# Changes to a helical minibinder against a phage virion morphogenesis protein

The target was a phage virion morphogenesis protein, or possibly one domain of it. Its site was a mostly helical surface, charged at one end and largely hydrophobic at the other, bordered by residues near the N-terminus.

Target sequence: MIDGEQLKRNILDDMRVELSDEFDKNFDRKAFFTKKWKRRANPNAKGSLLMVTGTMRRSIKAEVRGNGVRFTSAVPYAAIHNEGGTGTKPVRQHTRTSRKGKQYTVKAHTRKFTMPKRQFVGDGKRTQEIIKGVIADNVADFNMQLSKFIRK

Starting minibinder, 78 residues: MSKEQKEVLEAQAEFQKYVDEYKDVQGDLIKLEEDDDDDDDEEDELDLELMKLDTKIDKALAKVDKAVAKYKKAKKKQ

Backbone model:
């Protein structure tokens, strides 16, 4: 009935649900709230932004841990998509075919890459607004129940 | 008003006071995040204040629970 531990569990569960839902909407918006994700630089590139974001979208787990909610991802590249950035990666030796049909060897090297920022989780204005609302709503309900309990 | 009922109301008031302070700090944090000036030190100080208030809220909520338990006990003996 009246139980401060239940209030805390209700707040954390509502935070889990509301933040998960709101972060998921960033994939629908292709943006972090109002900051639009950049389109692919080469419109003819194979593979789709939807497949990459779909994998990241399905990989996000929300879990109540202690006094908070933890968002984690099993996908190793989710952090670079969320933050953006540049880096290098090794390219192993391989063969290619010229446009005239001749095969040649490309030696091992490193290649620079740039990943545009596609933020979908994190702290920010909207995150704090959601947390504030969840606390206010749950505390208001708790106070109402408490008032009914002791006034009767 | 019984002594036990008064104790519940007093504990509730203390709890609400710290919740209100927590919401005020959240408002300050929201305003800071609107600003293009990235003052990491001020944001860190506001985060620390939220952590302190979280502890005070936990303690105040525990006092509410204790007061409610005393009220239930007194009402049962009525």
């Amino acid at each position: 009935m009246i139980d401060g531990e239940q209030l805390k569990r209700n707040i954390l569960d509502d935070m889990r649900v509301e933040l998960s839902d709101e972060f998921d909407k960033n994939f629908d918006r292709k943006a972090f709230f109002t900051k639009k994700w950049k389109r692919r630089a080469n419109p003819n590139a194979k593979g789709s932004l939807l497949m990459v974001t779909g994998t990241m979208r399905r990989s996000i787990k929300a879990e109540v841990r202690g006094n908070g909610v933890r968002f984690t991802s099993a996908v190793p590249y989710a952090a670079i998509h969320n933050e953006g950035g540049t880096g290098t990666k090794p390219v192993r030796q391989h063969t290619r075919t010229s446009r005239k049909g001749k095969q040649y060897t490309v030696k091992a090297h490193t290649r620079k890459f740039t990943m545009p920022k596609r933020q979908f989780v994190g702290d920010g204005k909207r995150t704090q607004e959601i947390i504030k609302g969840v606390i206010a709503d749950n505390v208001a309900d708790f106070n109402m129940q408490l008032s009914k309990f002791i006034r009767k | 008003m019984s002594k036990e009922q008064k104790e519940v109301l007093e504990a509730q008031a203390e709890f609400q006071k710290y919740v209100d302070e927590y919401k005020d700090v959240q408002g300050d944090l929201i305003k800071l995040e609107e600003d293009d000036d990235d003052d990491d030190d001020e944001e860190d100080e506001l985060d620390l204040e939220l952590m302190k208030l979280d502890t005070k809220i936990d303690k105040a909520l525990a006092k509410v629970d204790k007061a409610v338990a005393k009220y239930k006990k007194a009402k049962k003996k009525q």

The binder's first helix ran along the target from Ile150 to Asp123, while its second met the hydrophobic end and the N-terminal residues. All structures and outcomes here came from a model's predictions and scoring, with nothing measured in an assay. Each trial was made from, and compared with, the current lead, initially the starting design.

## Trial 1: Ile12 and Met16

With isoleucine in place of Gln12 and methionine in place of Gln16, predicted affinity fell sharply. Both glutamines, on the first helix, had hydrogen bonded to target Asn143, and Gln12 had also rested against target Leu146. The variant could not be placed reliably, so its contacts were unknown. Leaving the target's amide without either polar partner was a plausible cause.

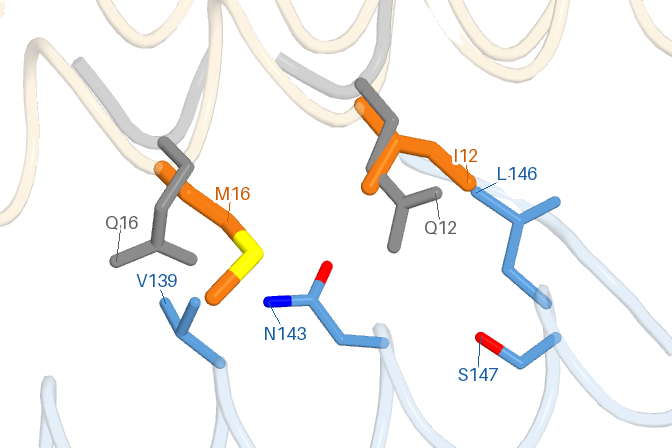
Ile12 and Met16 laid onto the earlier pose, with old side chains gray, new ones orange and target residues, including Asn143 and Leu146, blue. Here and below, any dashes link polar atoms that lie close in one sampled model; only those that persist from model to model count as bonds in the text.

## Trial 2: Trp22 and His54

Tryptophan in place of Tyr22 and histidine in place of Asp54 left predicted affinity about level, and neither was kept. Tyr22 had lain against target Ile135; in a shifted pose, the larger indole also reached target Ile131 and Lys132. On the second helix, His54 lost the aspartate's faint contact with target Asn67. Broader packing brought no net benefit in this pairing.

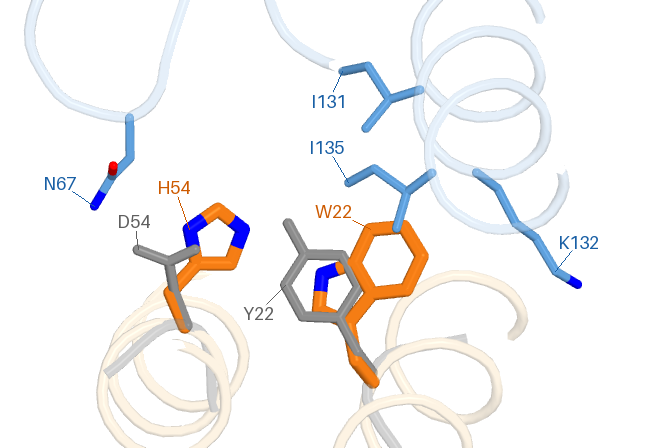
Trp22 and His54 with target Asn67, Ile131, Lys132 and Ile135, the old binder laid onto the new pose.

## Trial 3: Lys5 and Ala27

A design with lysine in place of Gln5 and alanine in place of Gly27 roughly tied with the current lead, which stayed. Lysine, also long and able to donate a hydrogen bond, reproduced the glutamine's packing and backbone bond at target Ile150. Alanine, like glycine, only grazed target Lys132.

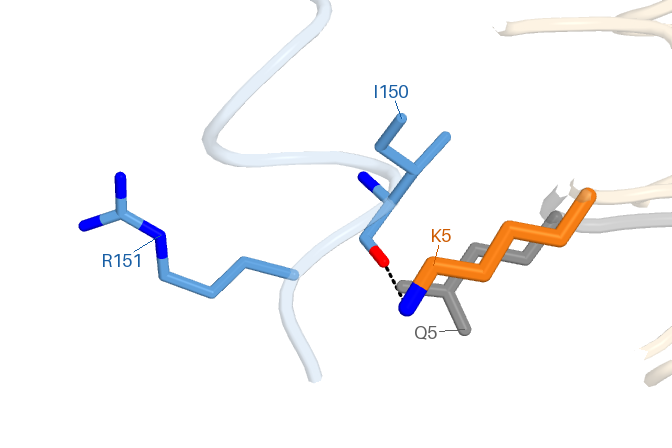
Lys5 beside target Ile150 and Arg151.

## Trial 4: Tyr30 and Ile71

Tyrosine in place of Ile30, together with isoleucine in place of Tyr71, came out far behind in the prediction. Ile30 had fitted against target Lys125, Gln128 and Glu129. At the opposite end, Tyr71 had covered target Phe149 and Ile150 and hydrogen bonded to the latter's backbone. No dependable pose emerged. Either change in shape could have spoiled the fit, and the trial did not separate them.

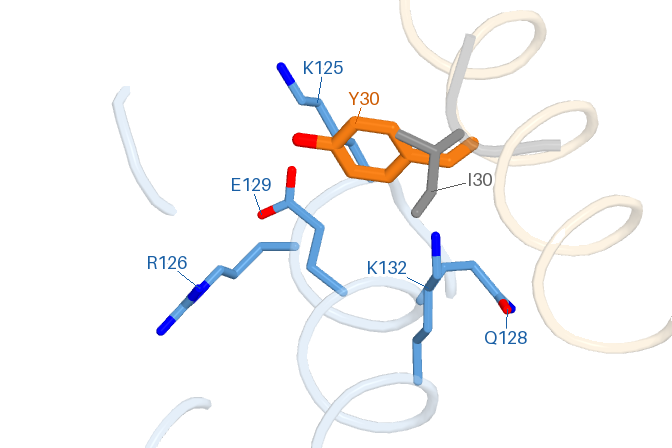
Tyr30 laid onto the earlier pose, near target Lys125, Gln128 and Glu129.

## Trial 5: Ser23 and Tyr33

With serine in place of Lys23 and tyrosine in place of Glu33, predicted affinity rose, and this design became the current lead. Glu33, late in the first helix, had held its negative charge near target Asp123. In a shifted pose, tyrosine lay against that aspartate and hydrogen bonded to it, while still contacting target Gly124 and Lys125.

Trading repulsion for a neutral ring with a hydroxyl probably helped. Ser23 merely brushed target Lys132, but it removed a positive charge near that lysine and may have shared the credit.

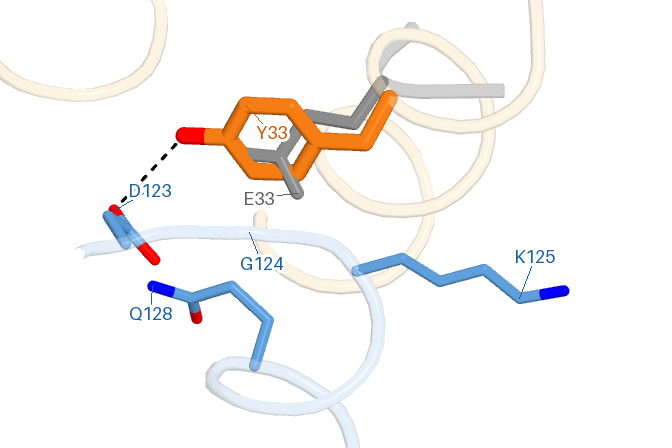
Tyr33 with target Asp123, Gly124, Lys125 and Gln128.

## Trial 6: Tyr23 and Glu26

The variant carrying tyrosine in place of Ser23 and glutamate in place of Gln26 was predicted to bind worse. Tyr23 spread over target Lys132, Ile135 and Ala136, and both new residues bonded to the target's backbone. However, Gln26's hydrogen bond to target Gln128 disappeared, the pose moved, and binder Val19 left target Val139. The added contacts may have displaced more useful ones.

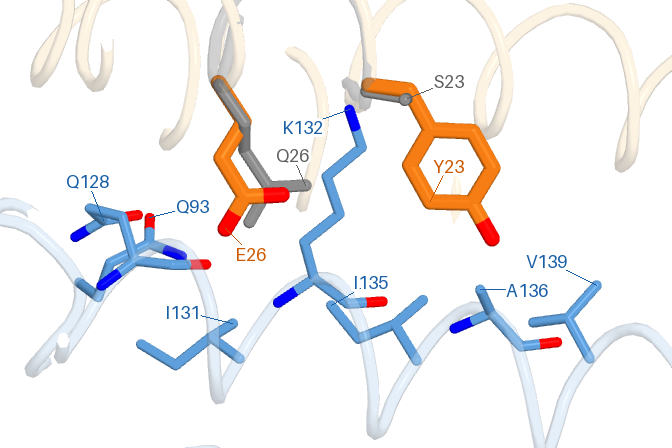
Tyr23 and Glu26 near target Gln128, Lys132, Ile135 and Ala136, the old binder laid onto the new pose.

## Trial 7: Asp27 and Met71

Aspartate in place of Gly27 and methionine in place of Tyr71 made little difference to the score and were not carried forward. Asp27 formed a salt bridge with target Lys132. Met71 preserved the packing against target Phe149 and Ile150 but lost the tyrosine's hydrogen bond. As the pose adjusted, binder Val64 reached target Leu146 and binder Lys75 bonded to the backbone of target Phe149. Gains and losses may have balanced.

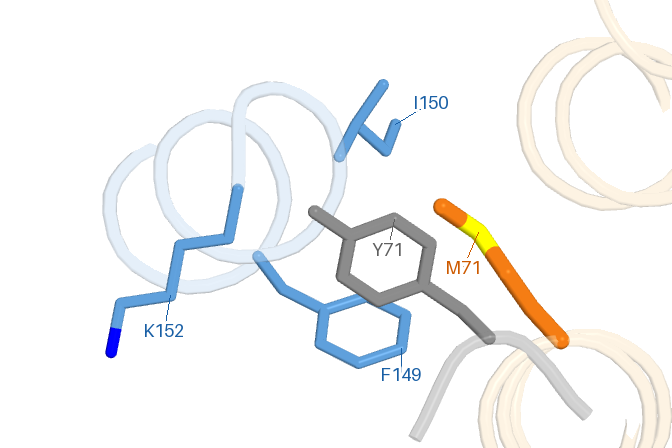
Met71 beside target Phe149, Ile150 and Lys152.

## Trial 8: Val12 and Met16

Valine in place of Gln12 with methionine in place of Gln16 proved far inferior by the score. As in trial 1, both hydrogen-bonding partners of target Asn143 were removed and the model found no trustworthy placement. A smaller branched residue at binder position 12 did not rescue the combination.

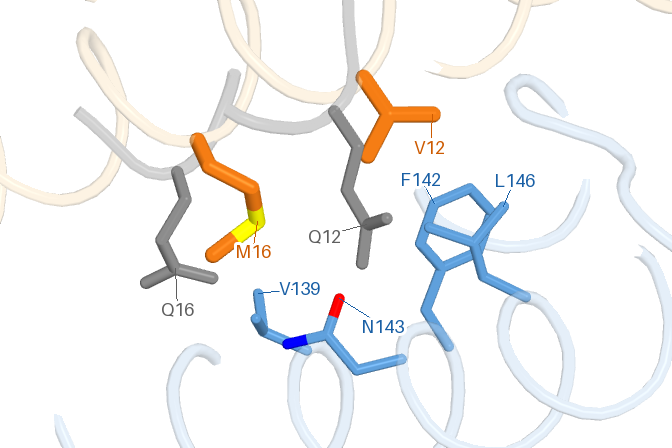
Val12 and Met16 with target Val139, Phe142, Asn143 and Leu146.

## Trial 9: Ile16 and Arg27

Predicted affinity fell steeply with isoleucine in place of Gln16 and arginine in place of Gly27. Isoleucine's side chain could not hydrogen bond to target Asn143 and hardly reached it. Arg27 formed a salt bridge with target Asp123, in a shifted pose that separated binder Val19, Tyr22 and Gln26 from their respective target partners Val139, Ile135 and Lys132. Since binder Gln12 remained, the result pointed toward a need for polarity at position 16, although arginine may also have pulled the helix out of place.

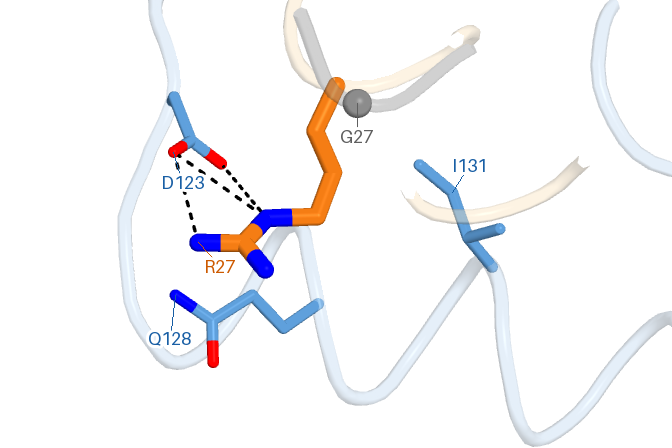
Arg27 near target Asp123, Gln128 and Ile131, the old binder laid onto the new pose.

## Trial 10: Leu12 and Asn16

Leucine in place of Gln12 with asparagine in place of Gln16 came out ahead in the prediction, and both joined Ser23 and Tyr33 in the current lead. Leu12 gave up a hydrogen bond but kept the packing against target Asn143 and Leu146 and added target Phe142. Asn16 maintained the bond to target Asn143 with a shorter amide.

This suggested a division of labour: position 12 could be hydrophobic while position 16 satisfied the target's polar group. Leucine also suits helices better than the beta-branched isoleucine and valine tried earlier. Neither change was tested alone.

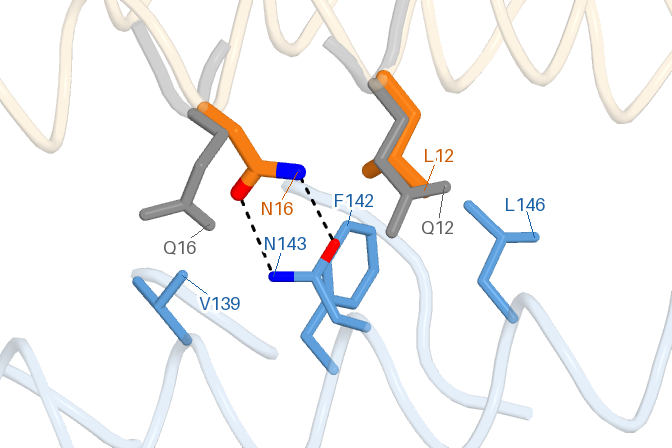
Leu12 and Asn16 with target Val139, Phe142, Asn143 and Leu146.

## Trial 11: Glu65 and Leu75

Given glutamate in place of Asp65 and leucine in place of Lys75, the design was predicted to bind much worse. On the second helix, Glu65 retained the bond to the backbone of target Gly4, but its charge sat near target Asp3. The pose shifted, parting binder Leu9 from target Ile150 and breaking binder Asp54's hydrogen bond to target Asn67. Position 75 scarcely met target Lys152 before or after, making the longer acid the likelier cause.

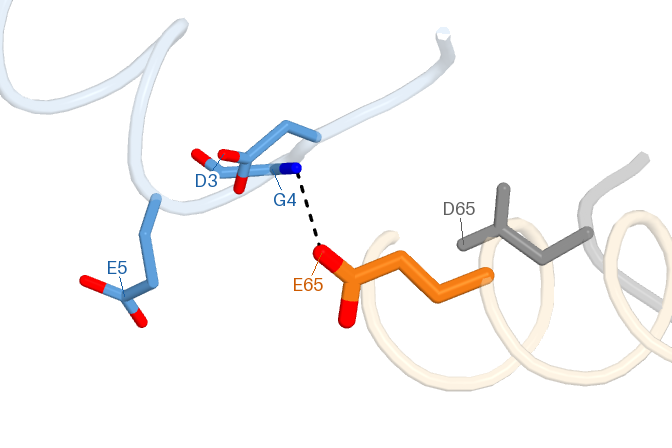
Glu65 beside target Asp3, Gly4 and Glu5.

## Trial 12: Thr2 and Glu51

Threonine in place of Ser2 and glutamate in place of Met51 gave a design inferior by the score. Binder position 2 had no lasting target contact in either form, and Glu51 only skimmed target Asn67, which methionine had not engaged. The pose moved and binder Tyr33 lost its packing against target Gln128. The changed residues' own contacts did not explain the decline.

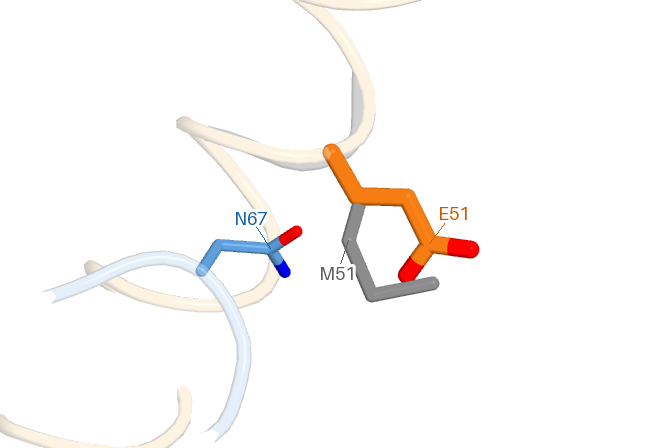
Glu51 near target Asn67, the old binder laid onto the new pose.

## Trial 13: Met54 and Val70

Predicted affinity held steady with methionine in place of Asp54 and valine in place of Lys70, so the current lead stood. Met54 reduced the hydrogen bond with target Asn67 to a glancing contact, and Val70 stayed off the interface. Elsewhere, a backbone hydrogen bond appeared between binder Ser23 and target Lys132. The bond to Asn67 seemed dispensable.

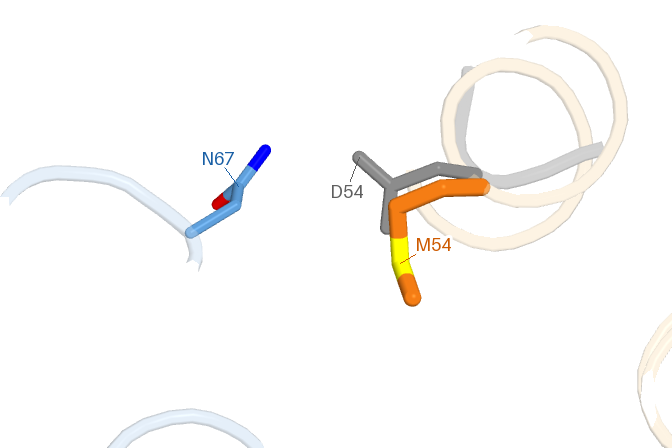
Met54 beside target Asn67.

## Trial 14: Asn24 and Leu42

Asparagine in place of Asp24 and leucine in place of Glu42 finished about even in the prediction and were dropped. Neither position held a consistent target contact before or after, which probably explained why removing these two negative charges mattered so little.

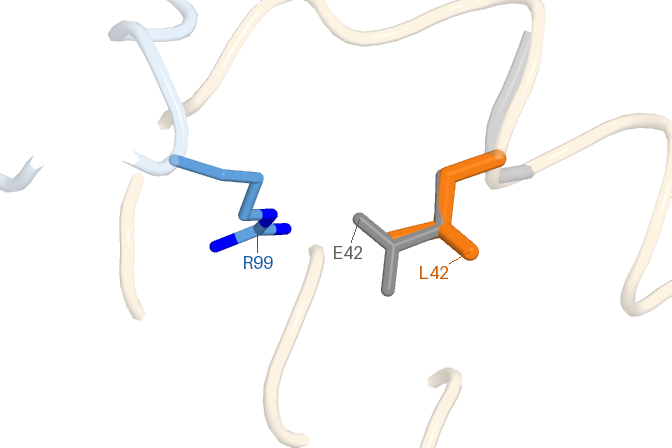
Leu42 and target Arg99, the old binder laid onto the new pose.

## Trial 15: Ala43 and Asp75

With alanine in place of Glu43 and aspartate in place of Lys75, the score hardly moved, and the current lead remained. Ala43 removed a negative charge near target Asp123, and binder Tyr33 regained a hydrogen bond to that residue. Asp75 lost the lysine's marginal contact with target Lys152. Relieving a like-charge pairing was not enough here.

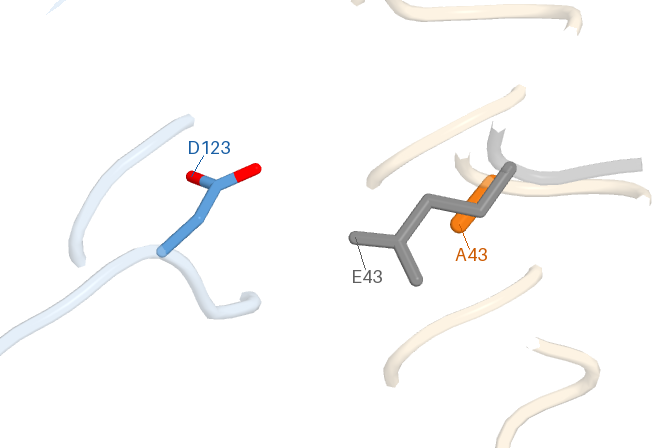
Ala43 and target Asp123.

## Trial 16: Trp9 and Met64

Tryptophan in place of Leu9 and methionine in place of Val64 put the design far behind in the prediction. Leu9 had contacted target Ile150, and tryptophan extended this to target Leu146 and Ser147. Met64, like valine, met target Phe142. But the pose shifted, and binder Leu12, Phe15 and Tyr33 lost their packing against target Asn143, Phe142 and Gln128, respectively. Although binder Phe15 gained target Leu7, the extra bulk from one or both changes probably disturbed a close fit.

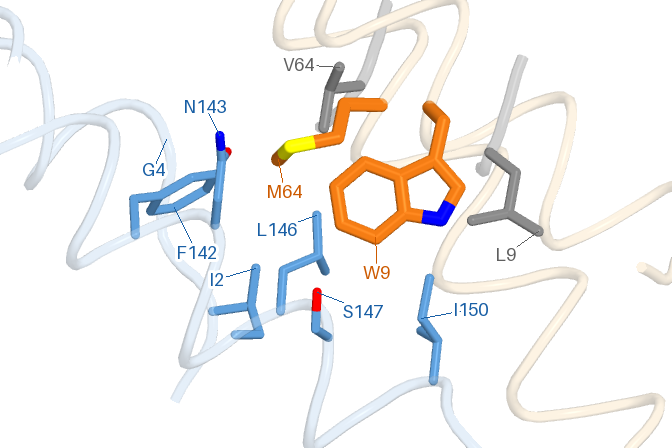
Trp9 and Met64 with target Phe142, Asn143, Leu146, Ser147 and Ile150.

## The final design and the target's preferences

The best design came from trial 10. It carried Leu12, Asn16, Ser23 and Tyr33 and was predicted to bind far better than the start, with a confidently modelled interface.

Final sequence: MSKEQKEVLEALAEFNKYVDEYSDVQGDLIKLYEDDDDDDDEEDELDLELMKLDTKIDKALAKVDKAVAKYKKAKKKQ

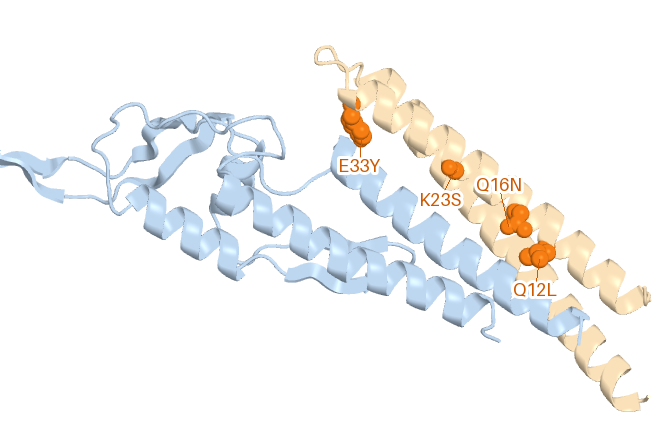
The final complex, with the target pale blue, the binder pale orange and side chains differing from the start as orange spheres.

At the hydrophobic end, the predictions favored closely fitted nonpolar side chains. Binder Val8, Leu9, Leu12, Phe15, Val19, Leu61, Val64 and Tyr71 covered target Val139, Phe142, Leu146, Phe149 and Ile150. Within that patch, they favored an amide at binder position 16 to hydrogen bond with target Asn143.

At the charged end, they favored neutral, aromatic Tyr33 against target Asp123, paired with small, polar Ser23, which bonded to target Lys132 in the final model. Binder Gln26 and Ile30 were retained around target Gln128. Salt bridges from binder Glu34 to target Lys125 and binder Asp58 to target Lys8 persisted but were never tested.

Because every trial paired two changes, the cautions remained inferences. The predictions disfavored a nonpolar residue at binder position 16, added bulk at 9 and 64 together, a longer acid at 65, Tyr30 combined with Ile71, and new contacts that came at the expense of the first helix's existing packing.